Client: A tryptophan on a strand of the target, a bacterial DUF1579 domain-containing protein, lies beneath the helix of my 66-residue minibinder. I want to understand that site and its surroundings.

The target is: MKRVAAALLLVTGAAHGGPASPAPCAAAEMHQFDFWAGRWQVSSADGRTTLGASEVEAVAGGCALHEHWHGSKGAEGESLNIYDAASGHWHQTWVDNSGALLQLDGGLVGKAMVLENVHGPAAARVTERITWTPLPDGRVNQRWETIPAGKPATISFDGYYRRRAETSGASP

The starting binder is: MRLRIEPDLTVDVEVIEETDAVDGEPGAILYAFEADGRRLVGPVPAGSTDEEIAASARRHYRMASR

Here is the predicted structure of the unmutated complex.
């Protein structure tokens, strides 16, 4: 009878008063998009048109942001957002209830997160650029530009995120 | 052309540029349409059918309407 015994090697050393091991994803770059975490009501610039609601949560042990989008016209979408240390870039993958897939890459430009997808043949190359800008009043602007090469950009989405009040007395 | 992009939304889609494939370079169609007071544009490969253009426009419209 042959048995494979798994030897448990117990390494004792964690209690020597040194600093605790850093949490995964403690690097500053991995928190550059944290301004977007929250529960949001999203409207036009003048606040008169409701565009939707969004929940953006830290997931994967704090290494990623998970967006749930609820559009006022029935769009439902989700994204995962992560700083990929191997590439040195932020990445978003978006999926939605139309069956759309959009993958964007980029990083901070000043205070704004700028993510892009470049697609299409060289003769009609198109850049999709989404910019999240934290505003001084605590809102976040999200602007999506569609930029055909050599042609003016068009604005495909321009939403203003306002934080929804948290439930009173709830712990973080 | 008039393309149905939602069950109850039909838009007039304009082809604003069309480039044929040349010497291994793929061609493209750049379309535009108006919806919700906005002009939306996007590319599809040359030779795309009306239904393929409509599917592209529908995805763009839904993402823009988020």
């Amino acid at each position: 009878m042959k048995r494979v015994a798994a030897a448990l090697l117990l390494v004792t050393g964690a209690a020597h008063g040194g600093p605790a091991s850093p949490a995964p994803c403690a690097a500053a770059e991995m928190h550059q998009f944290d301004f977007w975490a929250g529960r949001w009501q999203v409207s036009s610039a003048d606040g008169r048109t409701t565009l939707g609601a969004s929940e953006v949560e830290a997931v994967a042990g704090g290494c990623a942001l998970h967006e749930h989008w609820h559009g006022s016209k029935g769009a439902e979408g989700e994204s995962l957002n992560i700083y990929d240390a191997a590439s040195g870039h932020w990445h978003q993958t978006w999926v939605d209830n139309s069956g759309a897939l959009l993958q964007l890459d980029g990083g901070l430009v000043g205070k704004a997160m700028v993510l892009e997808n470049v697609h299409g043949p060289a003769a009609a190359r198109v850049t999709e650029r989404i910019t999240w800008t934290p505003l001084p009043d605590g809102r976040v602007n999200q602007r999506w530009e569609t930029i055909p090469a050599g042609k003016p950009a068009t604005i495909s989405f321009d939403g203003y995120y306002r934080r929804r009040a948290e439930t009173s007395g709830a712990s973080p | 052309m008039r393309l149905r992009i939602e069950p109850d939304l039909t838009v007039d889609v304009e082809v604003i540029e069309e480039t044929d494939a040349v010497d291994g370079e793929p061609g493209a169609i750049l379309y535009a349409f108006e919806a919700d007071g906005r002009r939306l544009v996007g590319p599809v490969p040359a030779g795309s059918t009306d239904e393929e253009i409509a599917a592209s426009a529908r995805r763009h419209y839904r993402m823009a309407s988020r």

Consultant: That tryptophan is the target's W144. The structures and binding outcomes here are computational estimates, and none has been measured. Each mutant is compared with the working design, the best so far.

Client: Binder loop residue P26 rests against the target's P121. What does P26K do?

Consultant: It ranks worse, and its placement on the target is uncertain. Proline may hold the loop in shape while offering a compact nonpolar surface, which flexible lysine cannot do.

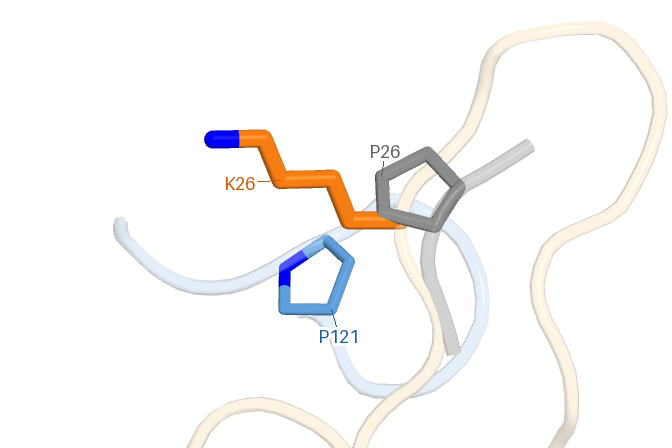
P26K overlaid on the earlier pose beside target P121, with the old side chain gray, the new one orange and the target's residues blue. These views use one predicted model apiece and draw its polar contacts as dashes; the description keeps to bonds found in a majority of the models.

Client: E17, on the binder's second strand, forms a salt bridge with target K151. What about E17G?

Consultant: This mutant ranks worse, with no reliable bound arrangement. Glycine gives up the charge pairing and probably loosens the strand too.

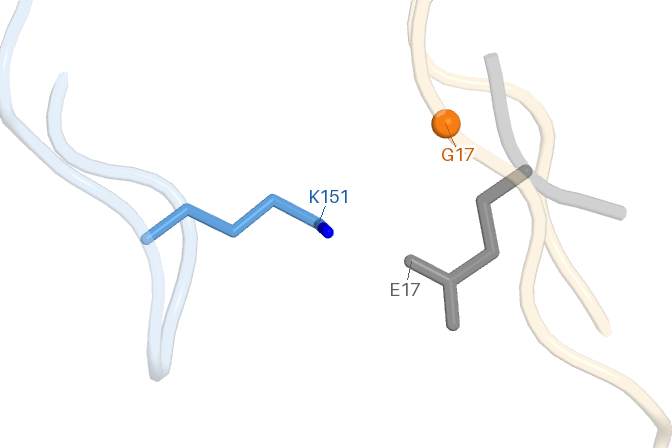
E17G beside target K151.

Client: In the binder's helix, H60 lies against target W144 and T146 and hydrogen bonds to S156. How does H60F fare?

Consultant: It ranks better and joins the working design. F60 contacts the same target residues without the hydrogen bond. A nonpolar ring probably suits the tryptophan's face better than histidine, which is costlier to strip of water.

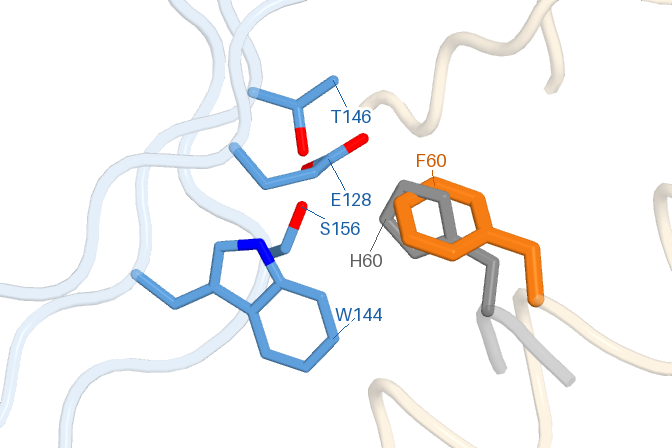
H60F among target E128, W144, T146 and S156.

Client: E25N+F60W changes that ring, along with a binder loop glutamate that grazes target A122. What happens?

Consultant: The pair ranks far worse and cannot be placed with confidence. Tryptophan may be too bulky next to the target's W144, but the loop edit could also be responsible.

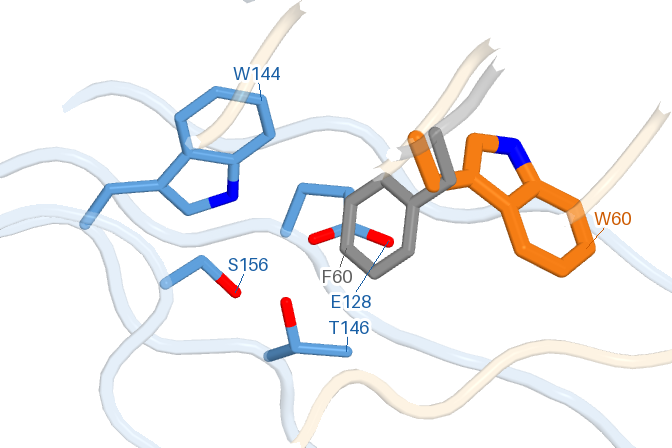
F60W overlaid on the earlier pose, with target E128, W144, T146 and S156.

Client: S65, at the end of the binder's helix, makes no consistent contact with the target. And S65W?

Consultant: It ranks worse here, and the binding geometry is doubtful. The serine had no steady interaction to lose, so the contacts leave this unexplained.

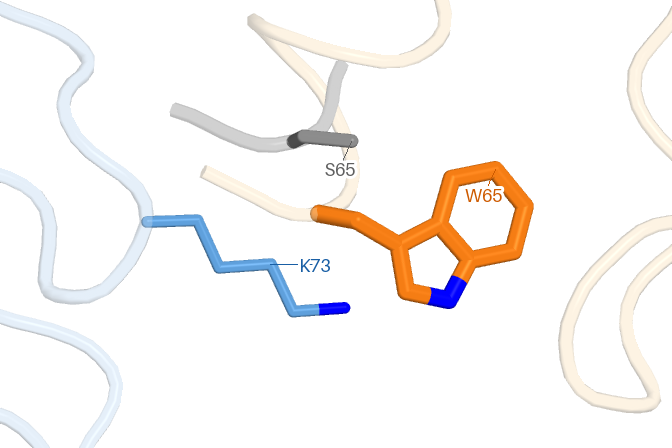
S65W near target K73.

Client: R39, on the binder's fourth strand, leans on target T154 and hydrogen bonds to it through its backbone. What about R39S?

Consultant: That ranks far worse, without a trustworthy pose. Serine has the same backbone groups, so the likely loss is the long side chain, which may cover the threonine and steady the strand.

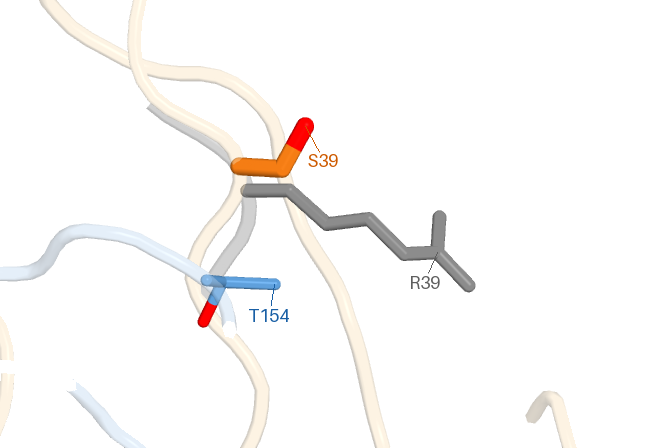
R39S beside target T154.

Client: T19, on the binder's second strand, touches A123 in a target loop. What does T19F change?

Consultant: The ranking stays about level, so T19 remains. The ring reaches both A123 and A124 of the target, but that wider coverage brings no clear gain in this setting.

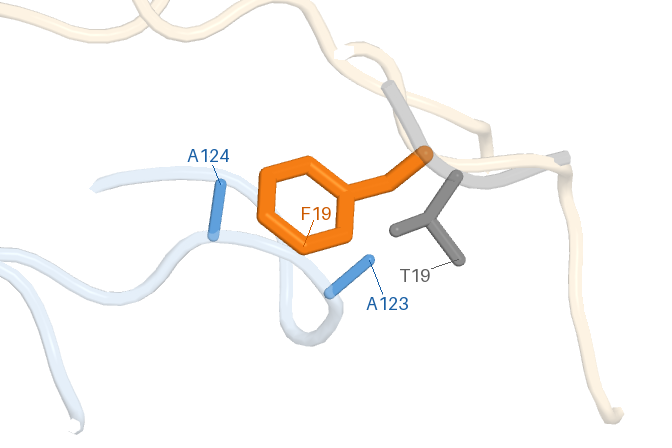
T19F beside target A123 and A124.

Client: E17A+M63L alters the binder's salt bridge to target K151 and a helix methionine touching target A100, L102 and W144. How does it rank?

Consultant: Far worse, with no dependable complex predicted. Alanine cannot pair with lysine, and branched leucine may fit poorly where methionine can bend. The cost cannot be divided between them.

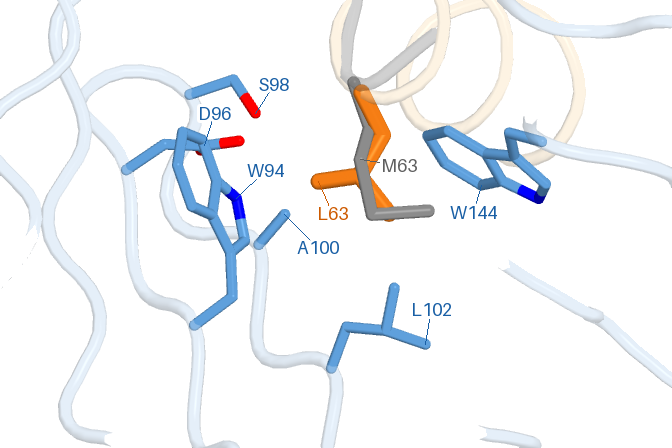
M63L overlaid on the earlier pose, with target W94, D96, S98, A100, L102 and W144.

Client: P43, on the binder's fourth strand, meets target H119 and V126, while binder S65 still has no regular partner. What about P43L+S65W?

Consultant: Together they rank better, and both are carried forward. L43 keeps the proline's partners, and W65 lies against target T49, L51 and K73. Binder E25 gains a hydrogen bond to the backbone of target A122, while R39 loses its own to target T154. Leucine may fill its nonpolar patch more fully and let the tryptophan settle. Since S65W alone ranked worse, context matters, but P43L has no mutant of its own.

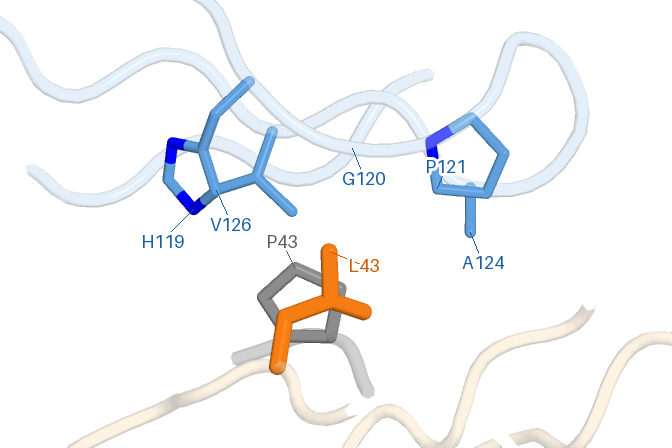
P43L among target H119, G120, P121, A124 and V126.

Client: R38, on the binder's fourth strand, hydrogen bonds to the backbone of target S156. How does R38T do?

Consultant: It ranks worse. T38 only brushes target I155 and is probably too short to make that bond. Elsewhere, binder W65 picks up target W94 and I130, and R66 forms a backbone hydrogen bond with target K73, without making up the difference.

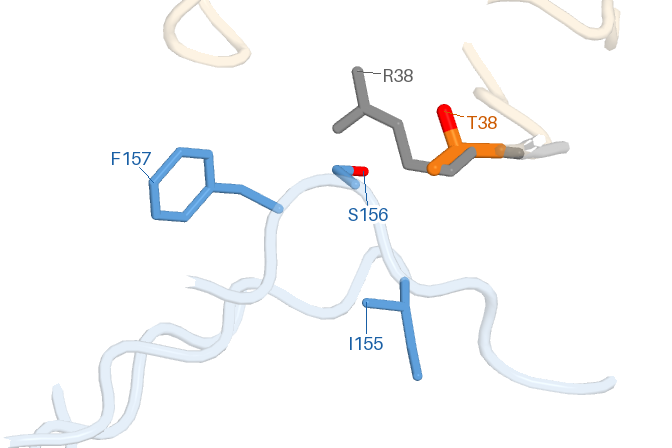
R38T near target I155, S156 and F157.

Client: Binder E25 now touches target P121 and bonds to A122, and V41, on the binder's fourth strand, sits against target T154. What about E25L+V41G?

Consultant: The mutant ranks far worse, and where it would sit is unclear. Leucine's side chain cannot hydrogen bond, while glycine removes a contact and a good strand former. Either could contribute.

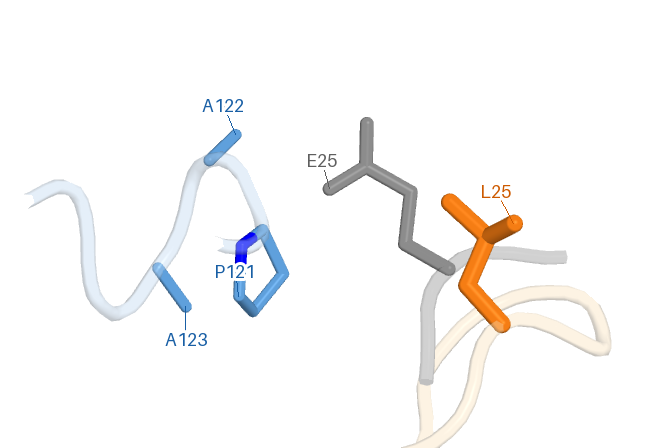
E25L overlaid on the earlier pose, with target P121, A122 and A123.

Client: And E25D, which shortens that same glutamate against the target loop?

Consultant: There is little change in rank, so E25 stays. D25 skims target P121, A122 and A123, and binder P26 contacts P121. The hydrogen bond to A122 therefore looks dispensable.

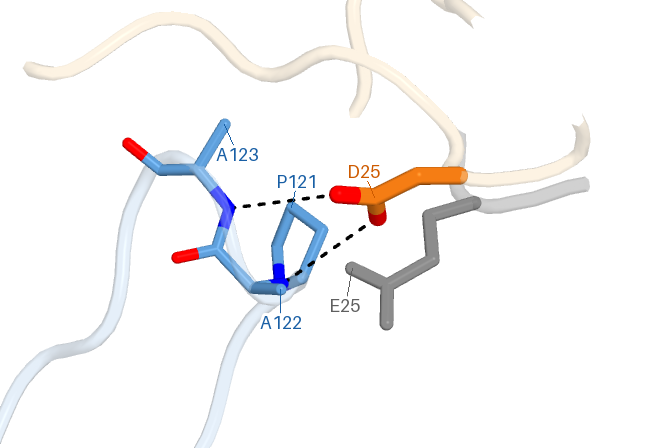
E25D beside target P121, A122 and A123.

Client: Binder T19 still touches target A123. What does T19F do with L43 and W65 present?

Consultant: This time it ranks better and enters the working design. F19 again covers target A123 and A124, and binder E25 loses its bond to A122. The ring's partners match the earlier attempt, so they do not explain the difference. Perhaps L43, next to the same target loop, helps the ring sit more snugly.

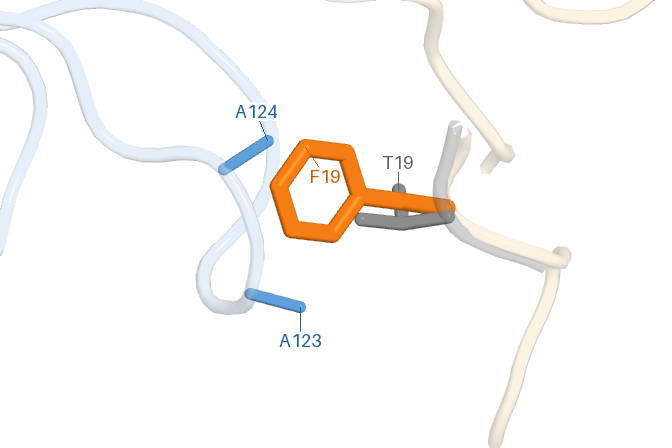
T19F with target A123 and A124.

Client: The binder's C-terminal R66 forms a salt bridge with target E67, bonds through its backbone to W69, and lies against W69, W94 and F157. What about R66Q?

Consultant: It ranks about the same, and R66 is retained. Q66 makes only glancing contact with target L51, G71, S72 and A75. Arginine's many interactions evidently need not add up to much, perhaps because pinning down a flexible chain end has its own cost.

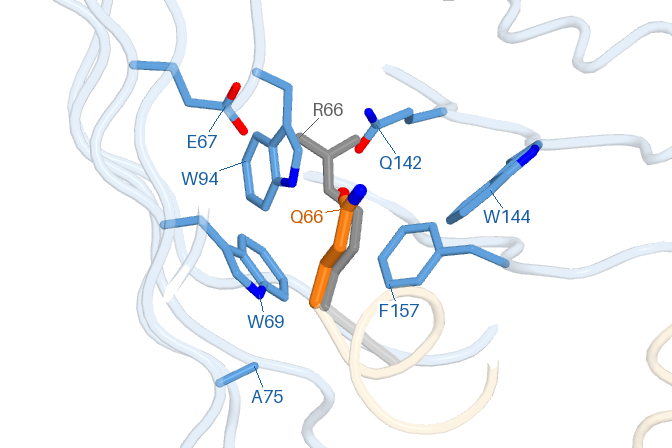
R66Q with target E67, W69, A75, W94, Q142, W144 and F157.

Client: R38E reverses the charge of the binder residue bonded to the backbone of target S156. What follows?

Consultant: A far worse ranking. E38 hardly reaches target I155, although binder Y61 gains contact with target K73 and M63 with target W94. Arginine can donate a hydrogen bond to a backbone carbonyl, whereas glutamate cannot and may be repelled. That would fit its larger penalty compared with threonine.

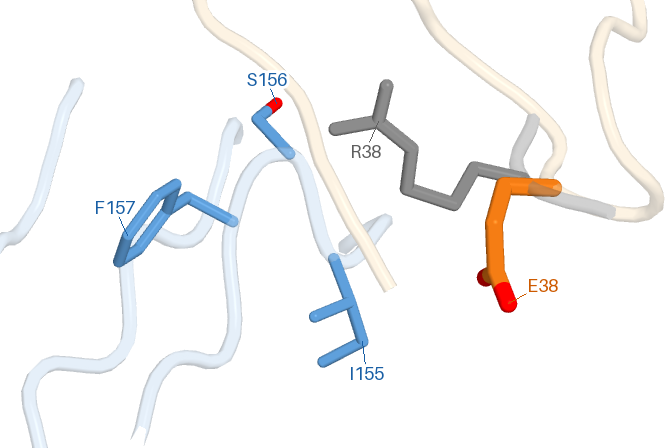
R38E near target I155, S156 and F157.

Client: What about R66E, replacing the arginine that sits by target E67 and the aromatic rings?

Consultant: That one ranks worse. E66 moves over to target T49, and binder R38 loses its bond to target S156, while R59 meets target S98 and Y61 engages target K73. As neutral glutamine is tolerated, repulsion from the target's E67 is a likelier cause than the missing salt bridge.

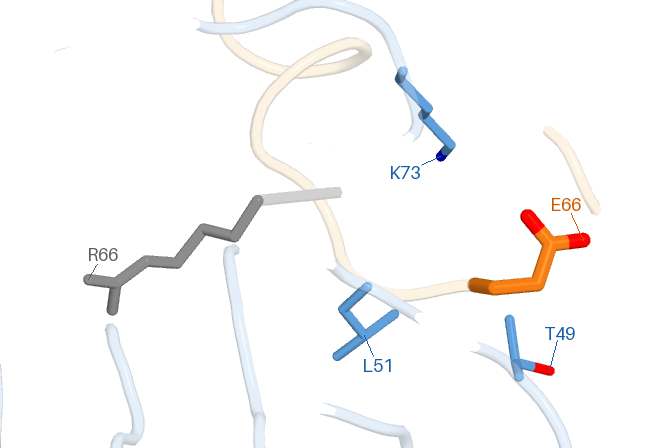
R66E with the old binder overlaid on the new pose, near target T49, L51 and K73.

Client: L40, on the binder's fourth strand, rests against target S156. How does L40V fare?

Consultant: It ranks far worse, although only one carbon is removed. V40 has no lasting target contact, and binder F60 loses touch with target W144, even as E25 regains its bond to target A122. Leucine's reach probably both meets the target and supports the neighboring ring.

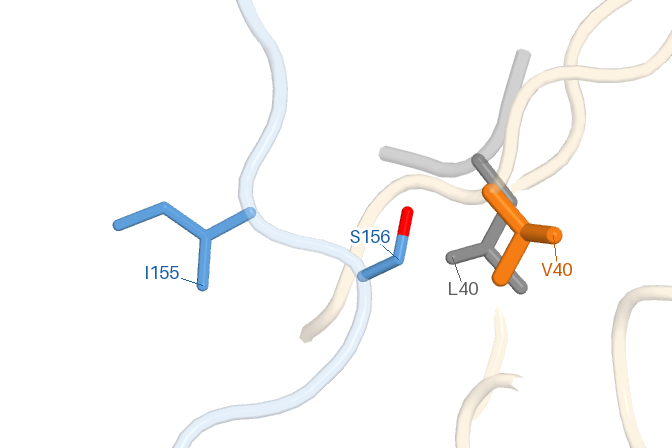
L40V near target I155 and S156.

Client: Binder R39 currently touches target T154 and has its backbone bond there again, and W65 covers target T49, L51 and K73. What about R39E+W65S?

Consultant: The rank is essentially unchanged, so neither is adopted. E39 still lies against T154 without the bond, S65 makes no regular contact, and binder M63 gains target L102. Given the serine result at 39, length may matter more than charge there. W65 also looks dispensable, though the edits could offset each other.

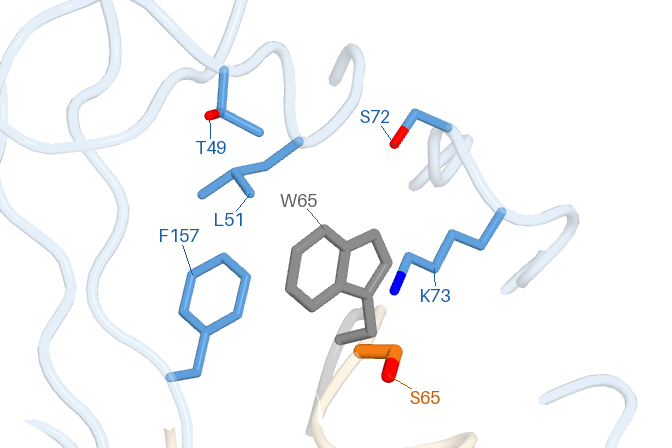
W65S with target T49, L51, S72, K73 and F157.

Client: F19R+R66L replaces the binder's ring on target A123 and A124, and its arginine by target E67 and W69. How does that go?

Consultant: It ranks far worse, leaving the pose unresolved. A charge suits those alanines poorly, and leucine loses the salt bridge. The tolerance of R66Q casts suspicion on F19R, but neither edit is isolated.

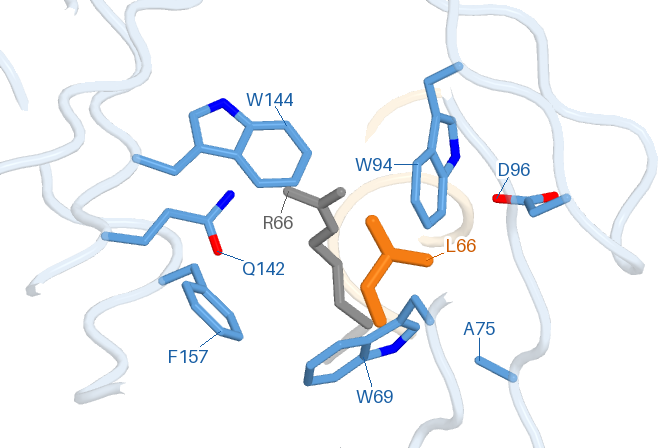
R66L with target W69, A75, W94, D96, Q142, W144 and F157.

Client: Which design comes out on top?

Consultant: The one carrying T19F+P43L+H60F+S65W. It ranks far better than the start, and its interface is predicted with confidence.

Its sequence is: MRLRIEPDLTVDVEVIEEFDAVDGEPGAILYAFEADGRRLVGLVPAGSTDEEIAASARRFYRMAWR

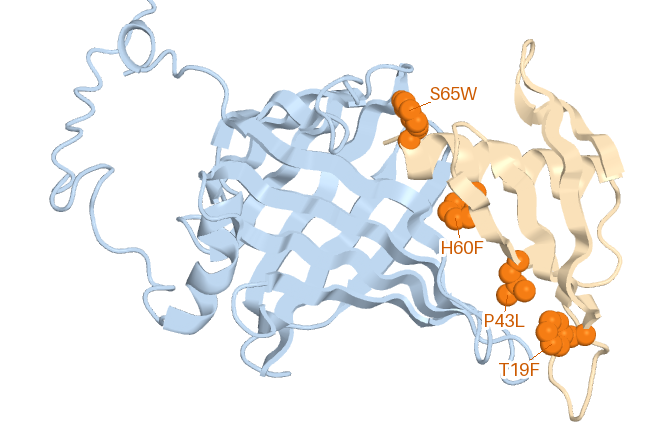
The final complex, with the target pale blue, the binder pale orange and side chains that differ from the start as orange spheres.

Client: So what does this target want from a binder?

Consultant: The predictions favor nonpolar cover for the target's W144, with phenylalanine at binder position 60 and methionine retained at 63. Against the target strand from T154 to S156, they favor a long hydrogen bond donor at binder 38, a long side chain at 39 and leucine at 40, with valine retained at 41.

Around the target's H119 to V126, they favor binder P26, L43 and, in that company, F19. Binder E17 is worth keeping opposite target K151. W65 is accepted alongside L43, but its own benefit is unproven, and position 66 tolerates arginine or glutamine.

They disfavor acidic side chains at binder 38 and 66, lysine at 26, glycine at 17, and shortening 38, 39 or 40. Edits that rank worse only in pairs, such as F60W, M63L, V41G and F19R, deserve caution, though their separate effects are unknown.